# Designing a minibinder for RsfS

The target is ribosomal silencing factor RsfS from Saprospirales.

Target sequence: MFESLSFNETIVESIREIKGKDIVLIDLRELHDRPTEFFIICSGDSHTQIKAIAENIHRRVKEFREELPYAVEGKEQSKWILMDYFSTVVHVFHPESREFYELEELWSDGRVKEYENED

Starting binder: MTLFERWLAERGSGRIYIYLYFIAKKKVEKRVRRRRDADDDDDDEEVTEEELEEELEELLEELEEEYEQ

Modelled complex:
């Protein structure tokens, strides 16, 4: 399954494996002042799950895409973990932090794709 | 020295602080756009660069406080 996935699809599937929720991809490539080309945003329900999501992303992307992130930040508090893969930046949020920072509203001019939650 | 450079100089080069800056800047830009669209007054009341920087600094402090809690 993973072997045929794109870089961004590998990340999304890694989030789904750990039951990460409300997965959104924002394609920013048409925006003039874009901070990167893609955001991938998701939620975990606990600090433990948020950390596990980020760890699984790191593991699967390394295993199947042979890529390492430029930076991974926020693991200590696990309210907002940022994983910077250059063209794609991943945001793993606690729901309260996701609501506070409003990335999806601020970059709503991007092209948004929403993924169904795993049961 | 720009506000961006001062903000980072005090906090190091963490990617999170760069994104807090991007968030704050985007929020300020949207606030300014709303005020201009809603104001029927003449252009005499333009927002100055100094006023934009003050609003940006205030918002950055709020975002940082939330992050560091």
């Amino acid at each position: 399954m993973f072997e045929s996935l794109s870089f961004n699809e590998t990340i999304v599937e890694s989030i789904r494996e750990i039951k990460g929720k409300d997965i959104v991809l924002i394609d920013l490539r048409e925006l003039h002042d874009r901070p990167t080309e893609f955001f991938i945003i998701c939620s975990g329900d606990s600090h433990t799950q948020i950390k596990a999501i980020a760890e699984n992303i790191h593991r699967r992307v390394k295993e199947f895409r042979e890529e390492l992130p430029y930076a991974v930040e926020g693991k200590e508090q696990s309210k907002w973990i940022l994983m910077d893969y250059f063209s794609t930046v991943v945001h793993v949020f606690h729901p309260e932090s996701r609501e506070f920072y409003e990335l999806e509203e601020l970059w709503s001019d991007g092209r948004v794709k929403e993924y169904e939650n795993e049961d | 020295m720009t506000l961006f450079e001062r903000w980072l100089a005090e906090r190091g080069s963490g990617r999170i602080y760069i994104y807090l800056y991007f968030i704050a800047k985007k929020k300020v830009e949207k606030r300014v756009r709303r005020r201009r669209d809603a104001d029927d007054d003449d252009d005499d009341e333009e927002v100055t660069e100094e006023e934009l920087e003050e609003e940006l600094e205030e918002l950055l402090e709020e975002l940082e406080e939330e992050y560091e809690q």

Every structure and binding effect described here is predicted by computation, not measured.

## Around the target's W80 and L106

In the binder's third helix, Y67 rests on the target's W80 and makes a backbone hydrogen bond to Y101. What does Y67->A do?

Prediction: The design comes out behind the starting binder, which remains the reference. Alanine keeps the backbone bond but loses W80, suggesting that the ring's contact matters.

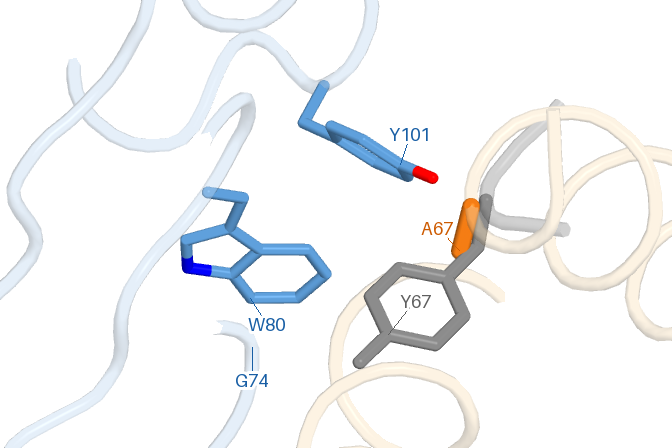
Y67->A near the target's G74, W80 and Y101, with the old side chain gray, the new one orange and target residues blue. Throughout, dashed lines are the polar contacts of just the one model drawn; some don't hold up in repeat predictions, and the text doesn't count them.

K30, in the binder's second helix, touches the target's L106 and hydrogen-bonds to the backbone of E105. How does K30->R fare?

Prediction: Predicted to bind more tightly, this design becomes the reference. Arginine forms salt bridges with E102 and E105, probably because its broad, charged tip suits this acidic patch. The binder's K27 also gains a hydrogen bond to the target's F100 backbone.

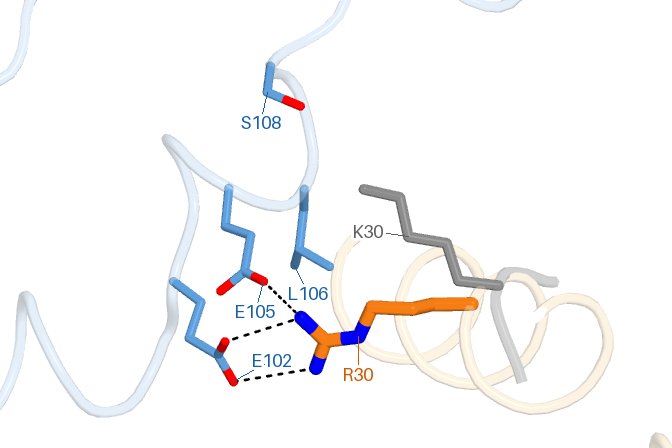
K30->R with the target's E102, E105, L106 and S108.

The binder's I23, also in the second helix, nestles among the target's W80, Y101, L103, L106 and W107. What follows from I23->V?

Prediction: The design comes out about level, so I23 stays. The smaller valine reaches only L106 and W107, while the binder's Y19 picks up the target's H91. Some trimming seems tolerable here.

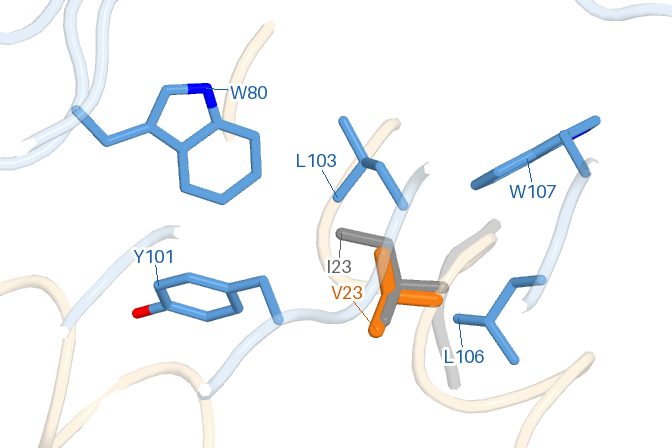
I23->V among the target's W80, Y101, L103, L106 and W107.

The binder's I16 touches the target's W80 and L82 and makes a backbone bond to E73. F22 lies against P35 and W107, and E66 touches F100 and makes a backbone bond to K79. What happens with I16->Q, F22->L and E66->F together?

Prediction: The design comes out ahead, and all three swaps enter the reference. Q16 keeps isoleucine's partners, leans on E73 and adds a hydrogen bond to the W80 backbone. L22 retains only W107, while F66 spreads across the helical E96, S97, F100 and Y101. The added bond and aromatic packing are both plausible gains, but no swap is isolated.

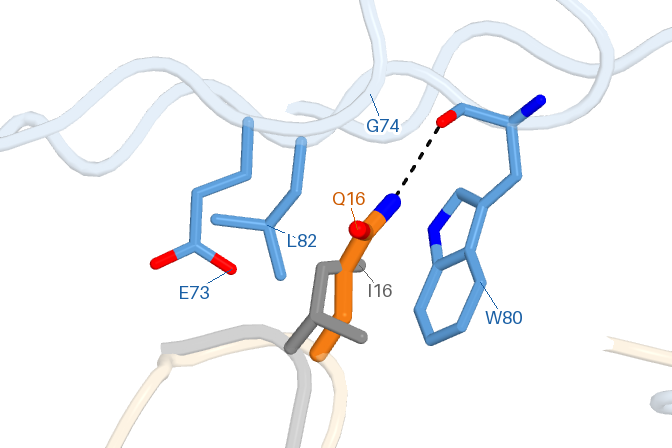
I16->Q with the target's E73, G74, W80 and L82.

## The target's F100 helix and neighboring strands

The binder's K27 forms a salt bridge with the target's E102, bonds to the F100 backbone and touches L106. What is the effect of K27->R?

Prediction: Predicted binding is far weaker. Arginine keeps those partners, but the binder's third helix sits differently: L59 replaces L63 against the target's F100 and Y101, and F66 loses E96. The bulkier tip may disturb nearby packing even though charge is conserved.

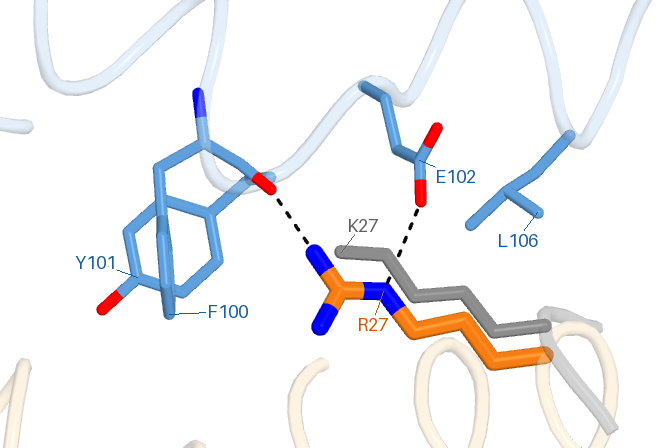
K27->R with the target's F100, Y101, E102 and L106.

The binder's R15 lies across the target's strand residues A71, E73 and L82, with a backbone bond to E73 and a salt bridge to D84. How does R15->L fare alongside K27->R by the target's E102, and E53->D at a binder position with no lasting contact?

Prediction: This design falls far behind the reference. L15 touches D84 but cannot pair with its charge, D53 stays out of contact, and L59 again displaces L63. K27->R alone causes a large setback, so leucine's share is unclear.

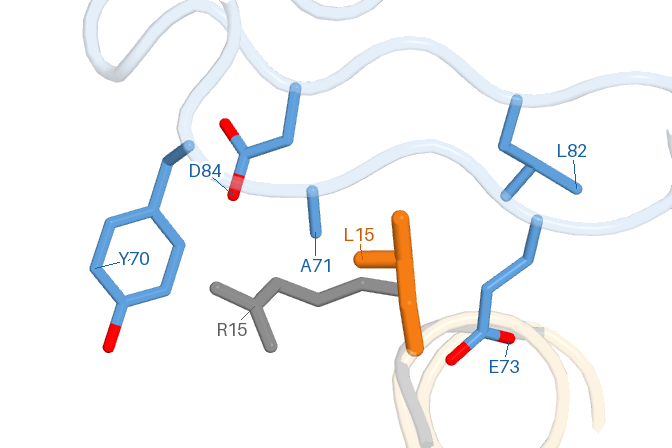
R15->L beside the target's Y70, A71, E73, L82 and D84.

L63, in the binder's third helix, rests against the target's F100 and Y101. What does L63->F change?

Prediction: The design is predicted to bind more weakly. Phenylalanine touches only F100, and the binder's K27 loses its bond to that residue's backbone, while L22 loses W107. A rigid ring probably fits here less well than leucine.

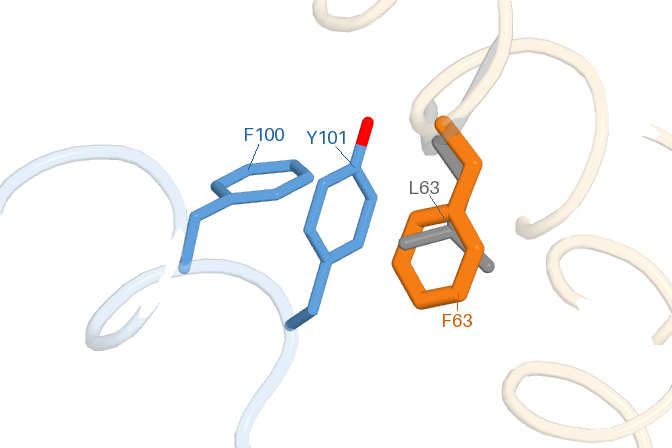
L63->F beside the target's F100 and Y101.

The binder's Q16 bonds to the target's W80 backbone, R30 pairs with E102, and Y67 rests on W80. What comes of Q16->I, R30->K and Y67->F?

Prediction: The combination comes out far behind. I16 loses W80 and its backbone bond to E73, although K30 pairs with E102 and E105, and F67 touches E73, G74 and W80. Lost hydrogen bonds at position 16 are a plausible cause, but the other swaps may contribute.

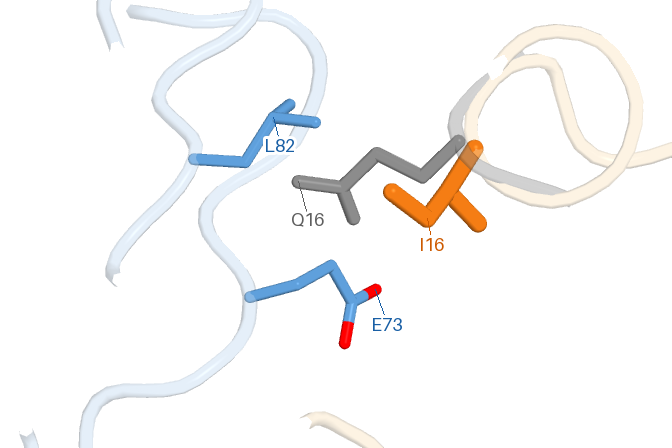
Q16->I near the target's E73 and L82, with the old binder superimposed on the new pose.

R31, in the binder's second helix, has no persistent target contact. What does the charge reversal R31->E do?

Prediction: Predicted binding is essentially unchanged, and the reference keeps R31. Glutamate also finds no partner, which likely explains the indifference, though the binder's K26 gains a salt bridge to the target's D33.

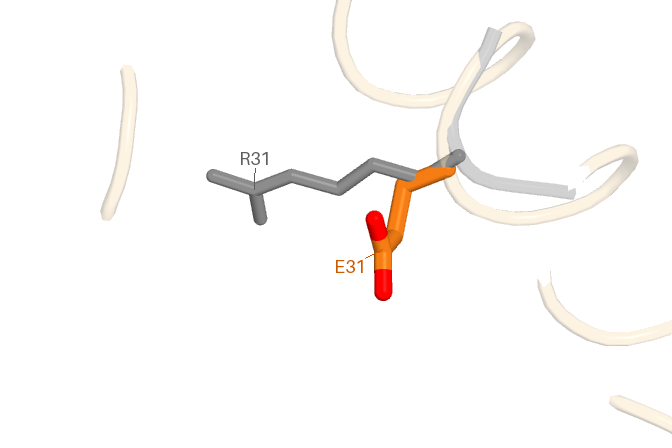
R31->E, with no target residue close enough to draw.

The binder's R15 pairs with the target's D84, K27 pairs with E102, and Y67 touches W80. How do R15->L, K27->R and Y67->A fare together?

Prediction: The design comes out behind. Both salt bridges disappear, A67 trades W80 for a backbone bond to Y101, and the binder's Q16 loses its bond to the W80 backbone. The setback is smaller than with K27->R alone, so these effects do not simply add.

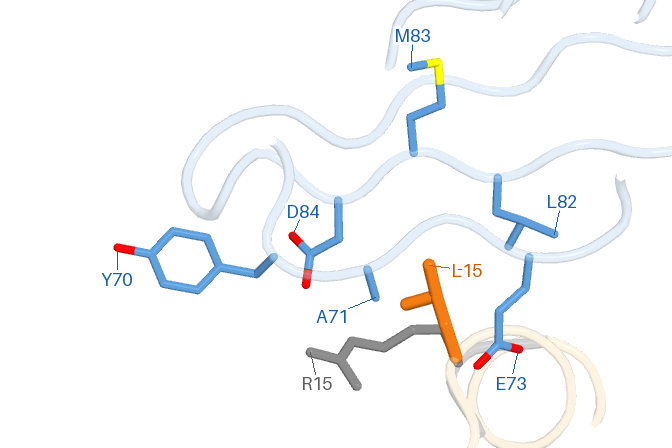
R15->L with the target's Y70, A71, E73, L82, M83 and D84.

The binder's R15 and R30 pair with the target's D84 and E102, while F66 covers E96, S97, F100 and Y101. What follows from R15->E, R30->F and F66->M?

Prediction: Weaker binding is predicted. E15 puts negative charge beside D84, F30 trades its salt bridge for contact with L106, and M66 keeps only E96 and F100. Charge repulsion and reduced packing could both contribute.

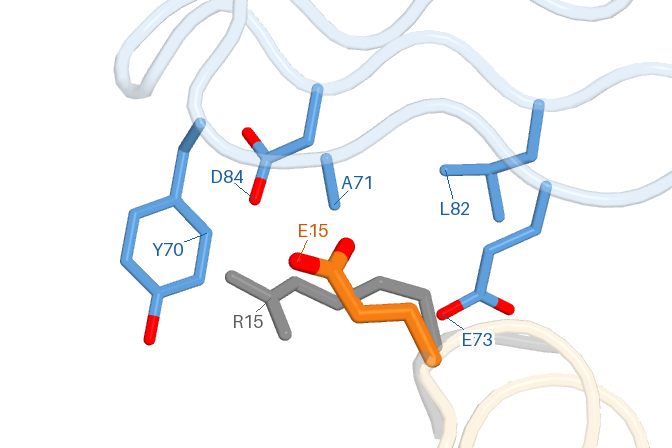
R15->E beside the target's Y70, A71, E73, L82 and D84.

L20, in the binder's second helix, touches the target's W80 and Y101. What does L20->A do?

Prediction: The design falls behind the reference. Alanine makes no lasting target contact, and the binder's Y19 loses the target's H91. Leucine probably fills hydrophobic space that a methyl group leaves empty.

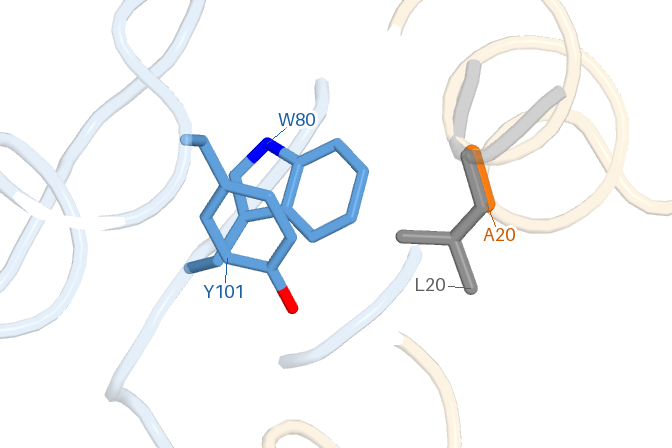
L20->A near the target's W80 and Y101.

## The target's E73 strand and the W107 side

The binder's R15 pairs with the target's D84, Q16 touches E73, W80 and L82, and F66 covers the helix around F100. What happens with R15->E, Q16->Y and F66->H?

Prediction: The design is predicted to bind much more weakly. E15 faces D84's like charge, Y16 keeps only E73, and H66 bonds to E96 and touches F100 but loses S97 and Y101. New salt bridges from the binder's R30 and R34 to the target's E105 apparently cannot compensate.

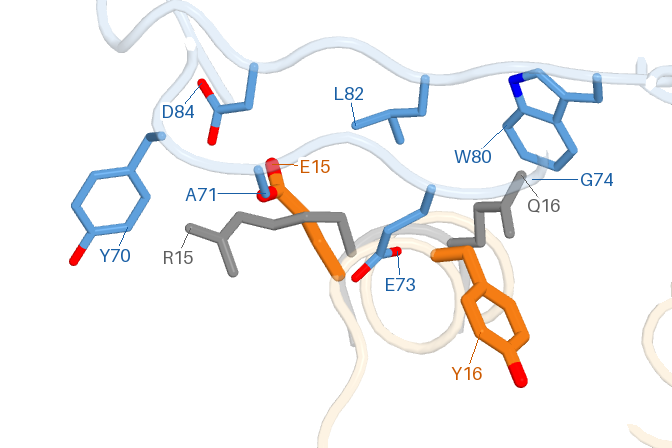
R15->E and Q16->Y with the target's Y70, A71, E73, G74, W80, L82 and D84.

Besides R15 by the target's D84 and F66 on its F100 helix, the binder has Q69, a loop residue with a backbone bond to K79. How do R15->W, F66->N and Q69->E fare?

Prediction: Together they come out far behind. W15 lies against Y70, A71 and L82 without a salt bridge, N66 keeps only F100, and E69 preserves the backbone bond. The losses at positions 15 and 66 are the likeliest causes.

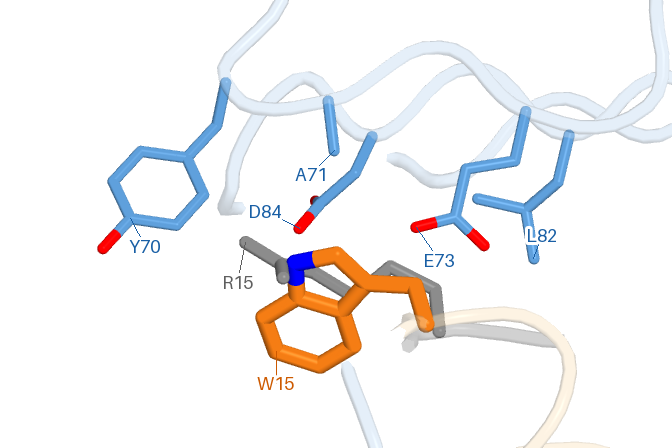
R15->W with the target's Y70, A71, E73, L82 and D84.

The binder's loop residue G14 grazes the target's E73, K26 lies along L106 and W107, and K27 engages F100, E102 and L106. What comes of G14->R, K26->F and K27->W?

Prediction: Predicted binding weakens. R14 touches E73, F26 meets E105 and L106 but loses W107, and W27 only rests on F100. The rings may not repay the loss of K27's salt bridge and hydrogen bond.

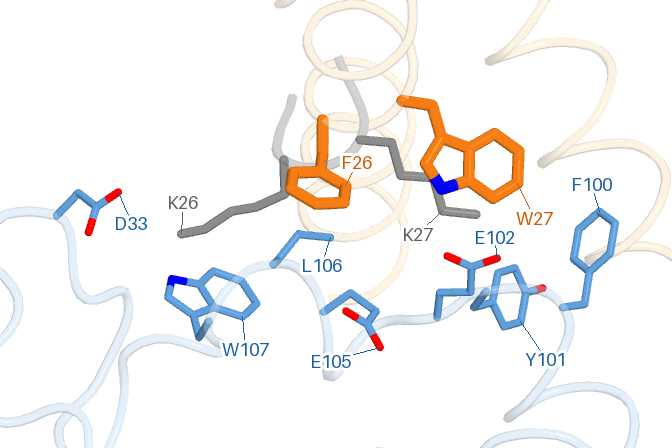
K27->W and K26->F with the target's D33, F100, Y101, E102, E105, L106 and W107.

The binder's R15 and K27 pair with the target's D84 and E102, while E62 just brushes F100. What do R15->Y, K27->N and E62->A do?

Prediction: The design comes out far behind, with no reliable placement on the target. Removing both positive charges may be responsible, but there are no trustworthy contacts to confirm it.

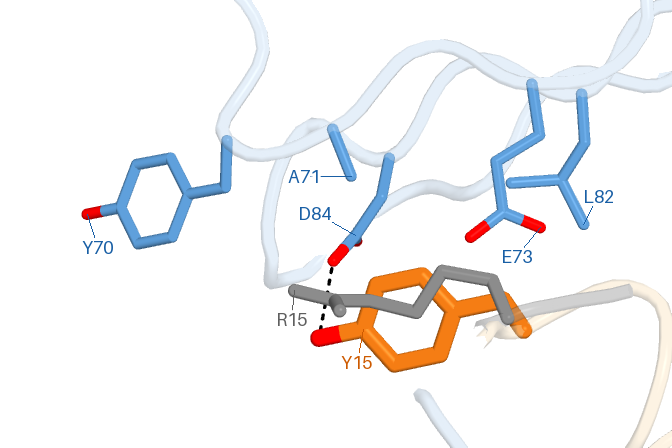
R15->Y with the target's Y70, A71, E73, L82 and D84.

The binder's Q16 bonds to the target's W80 backbone, I23 sits among Y101, L103, L106 and W107, and E62 skims F100. What follows from Q16->I, I23->L and E62->V?

Prediction: Much weaker binding is predicted, and the binder's position is too uncertain for contacts to explain why. Isoleucine cannot supply glutamine's side-chain hydrogen bond, but its share of the loss is unknown.

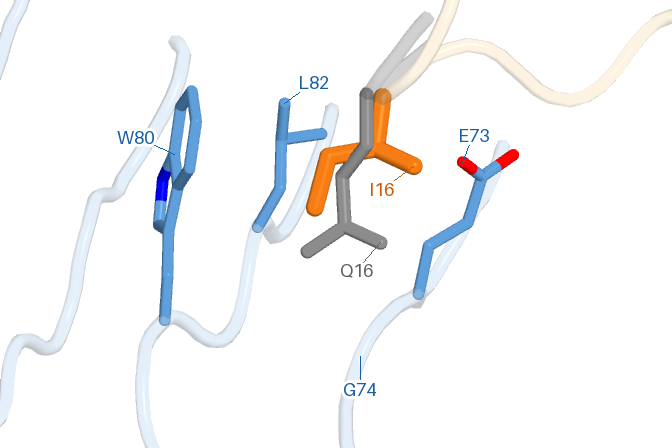
Q16->I with the target's E73, G74, W80 and L82.

The binder's K26 lies along the target's L106 and W107. How does K26->R fare?

Prediction: The design comes out roughly even, so K26 stays. Arginine keeps both contacts and adds salt bridges to D33 and D109 and a bond to the L106 backbone. These extra contacts do not explain the flat result.

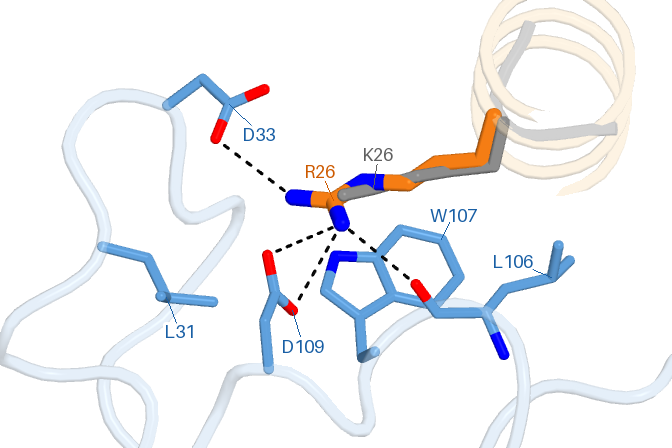
K26->R with the target's L31, D33, L106, W107 and D109.

## What RsfS wants from a binder

The best design carries I16->Q, F22->L, K30->R and E66->F. It comes out ahead of the starting binder, with a confidently predicted interface.

Final binder: MTLFERWLAERGSGRQYIYLYLIAKKKVERRVRRRRDADDDDDDEEVTEEELEEELEELLEELEEFYEQ

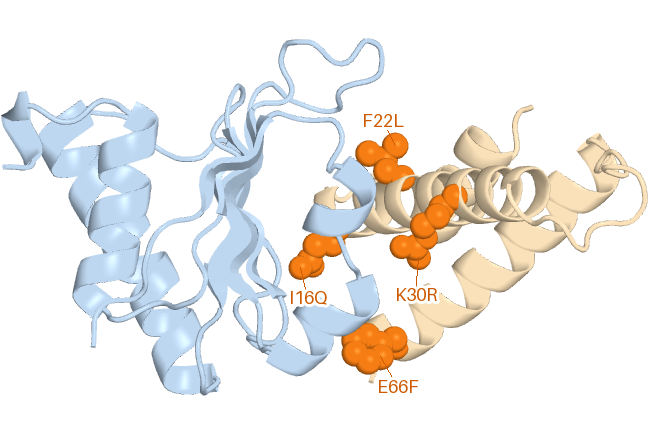
The final complex, with the target pale blue, the binder pale orange and side chains changed from the start as orange spheres.

The predictions favor a hydrophobic center with charged edges. The binder's Y19, L20 and I23 cover the target's surface around W80, Y101 and W107, supported by L63, F66 and Y67. Leucine suits positions 20 and 63, a large ring suits 67, and 23 accepts isoleucine or valine. Phenylalanine at 66 and glutamine at 16 appear favorable, though both are judged only in combinations.

At the edges, the predictions favor lysine at 27 and arginine at 30 beside the target's E102. Arginine at 15, facing D84, also seems preferred, although it is never swapped alone. Position 26 accepts lysine or arginine, and 31 tolerates a charge reversal. They disfavor alanine at 20 or 67, phenylalanine at 63, arginine at 27 and, less certainly, negative charge facing the target's D84.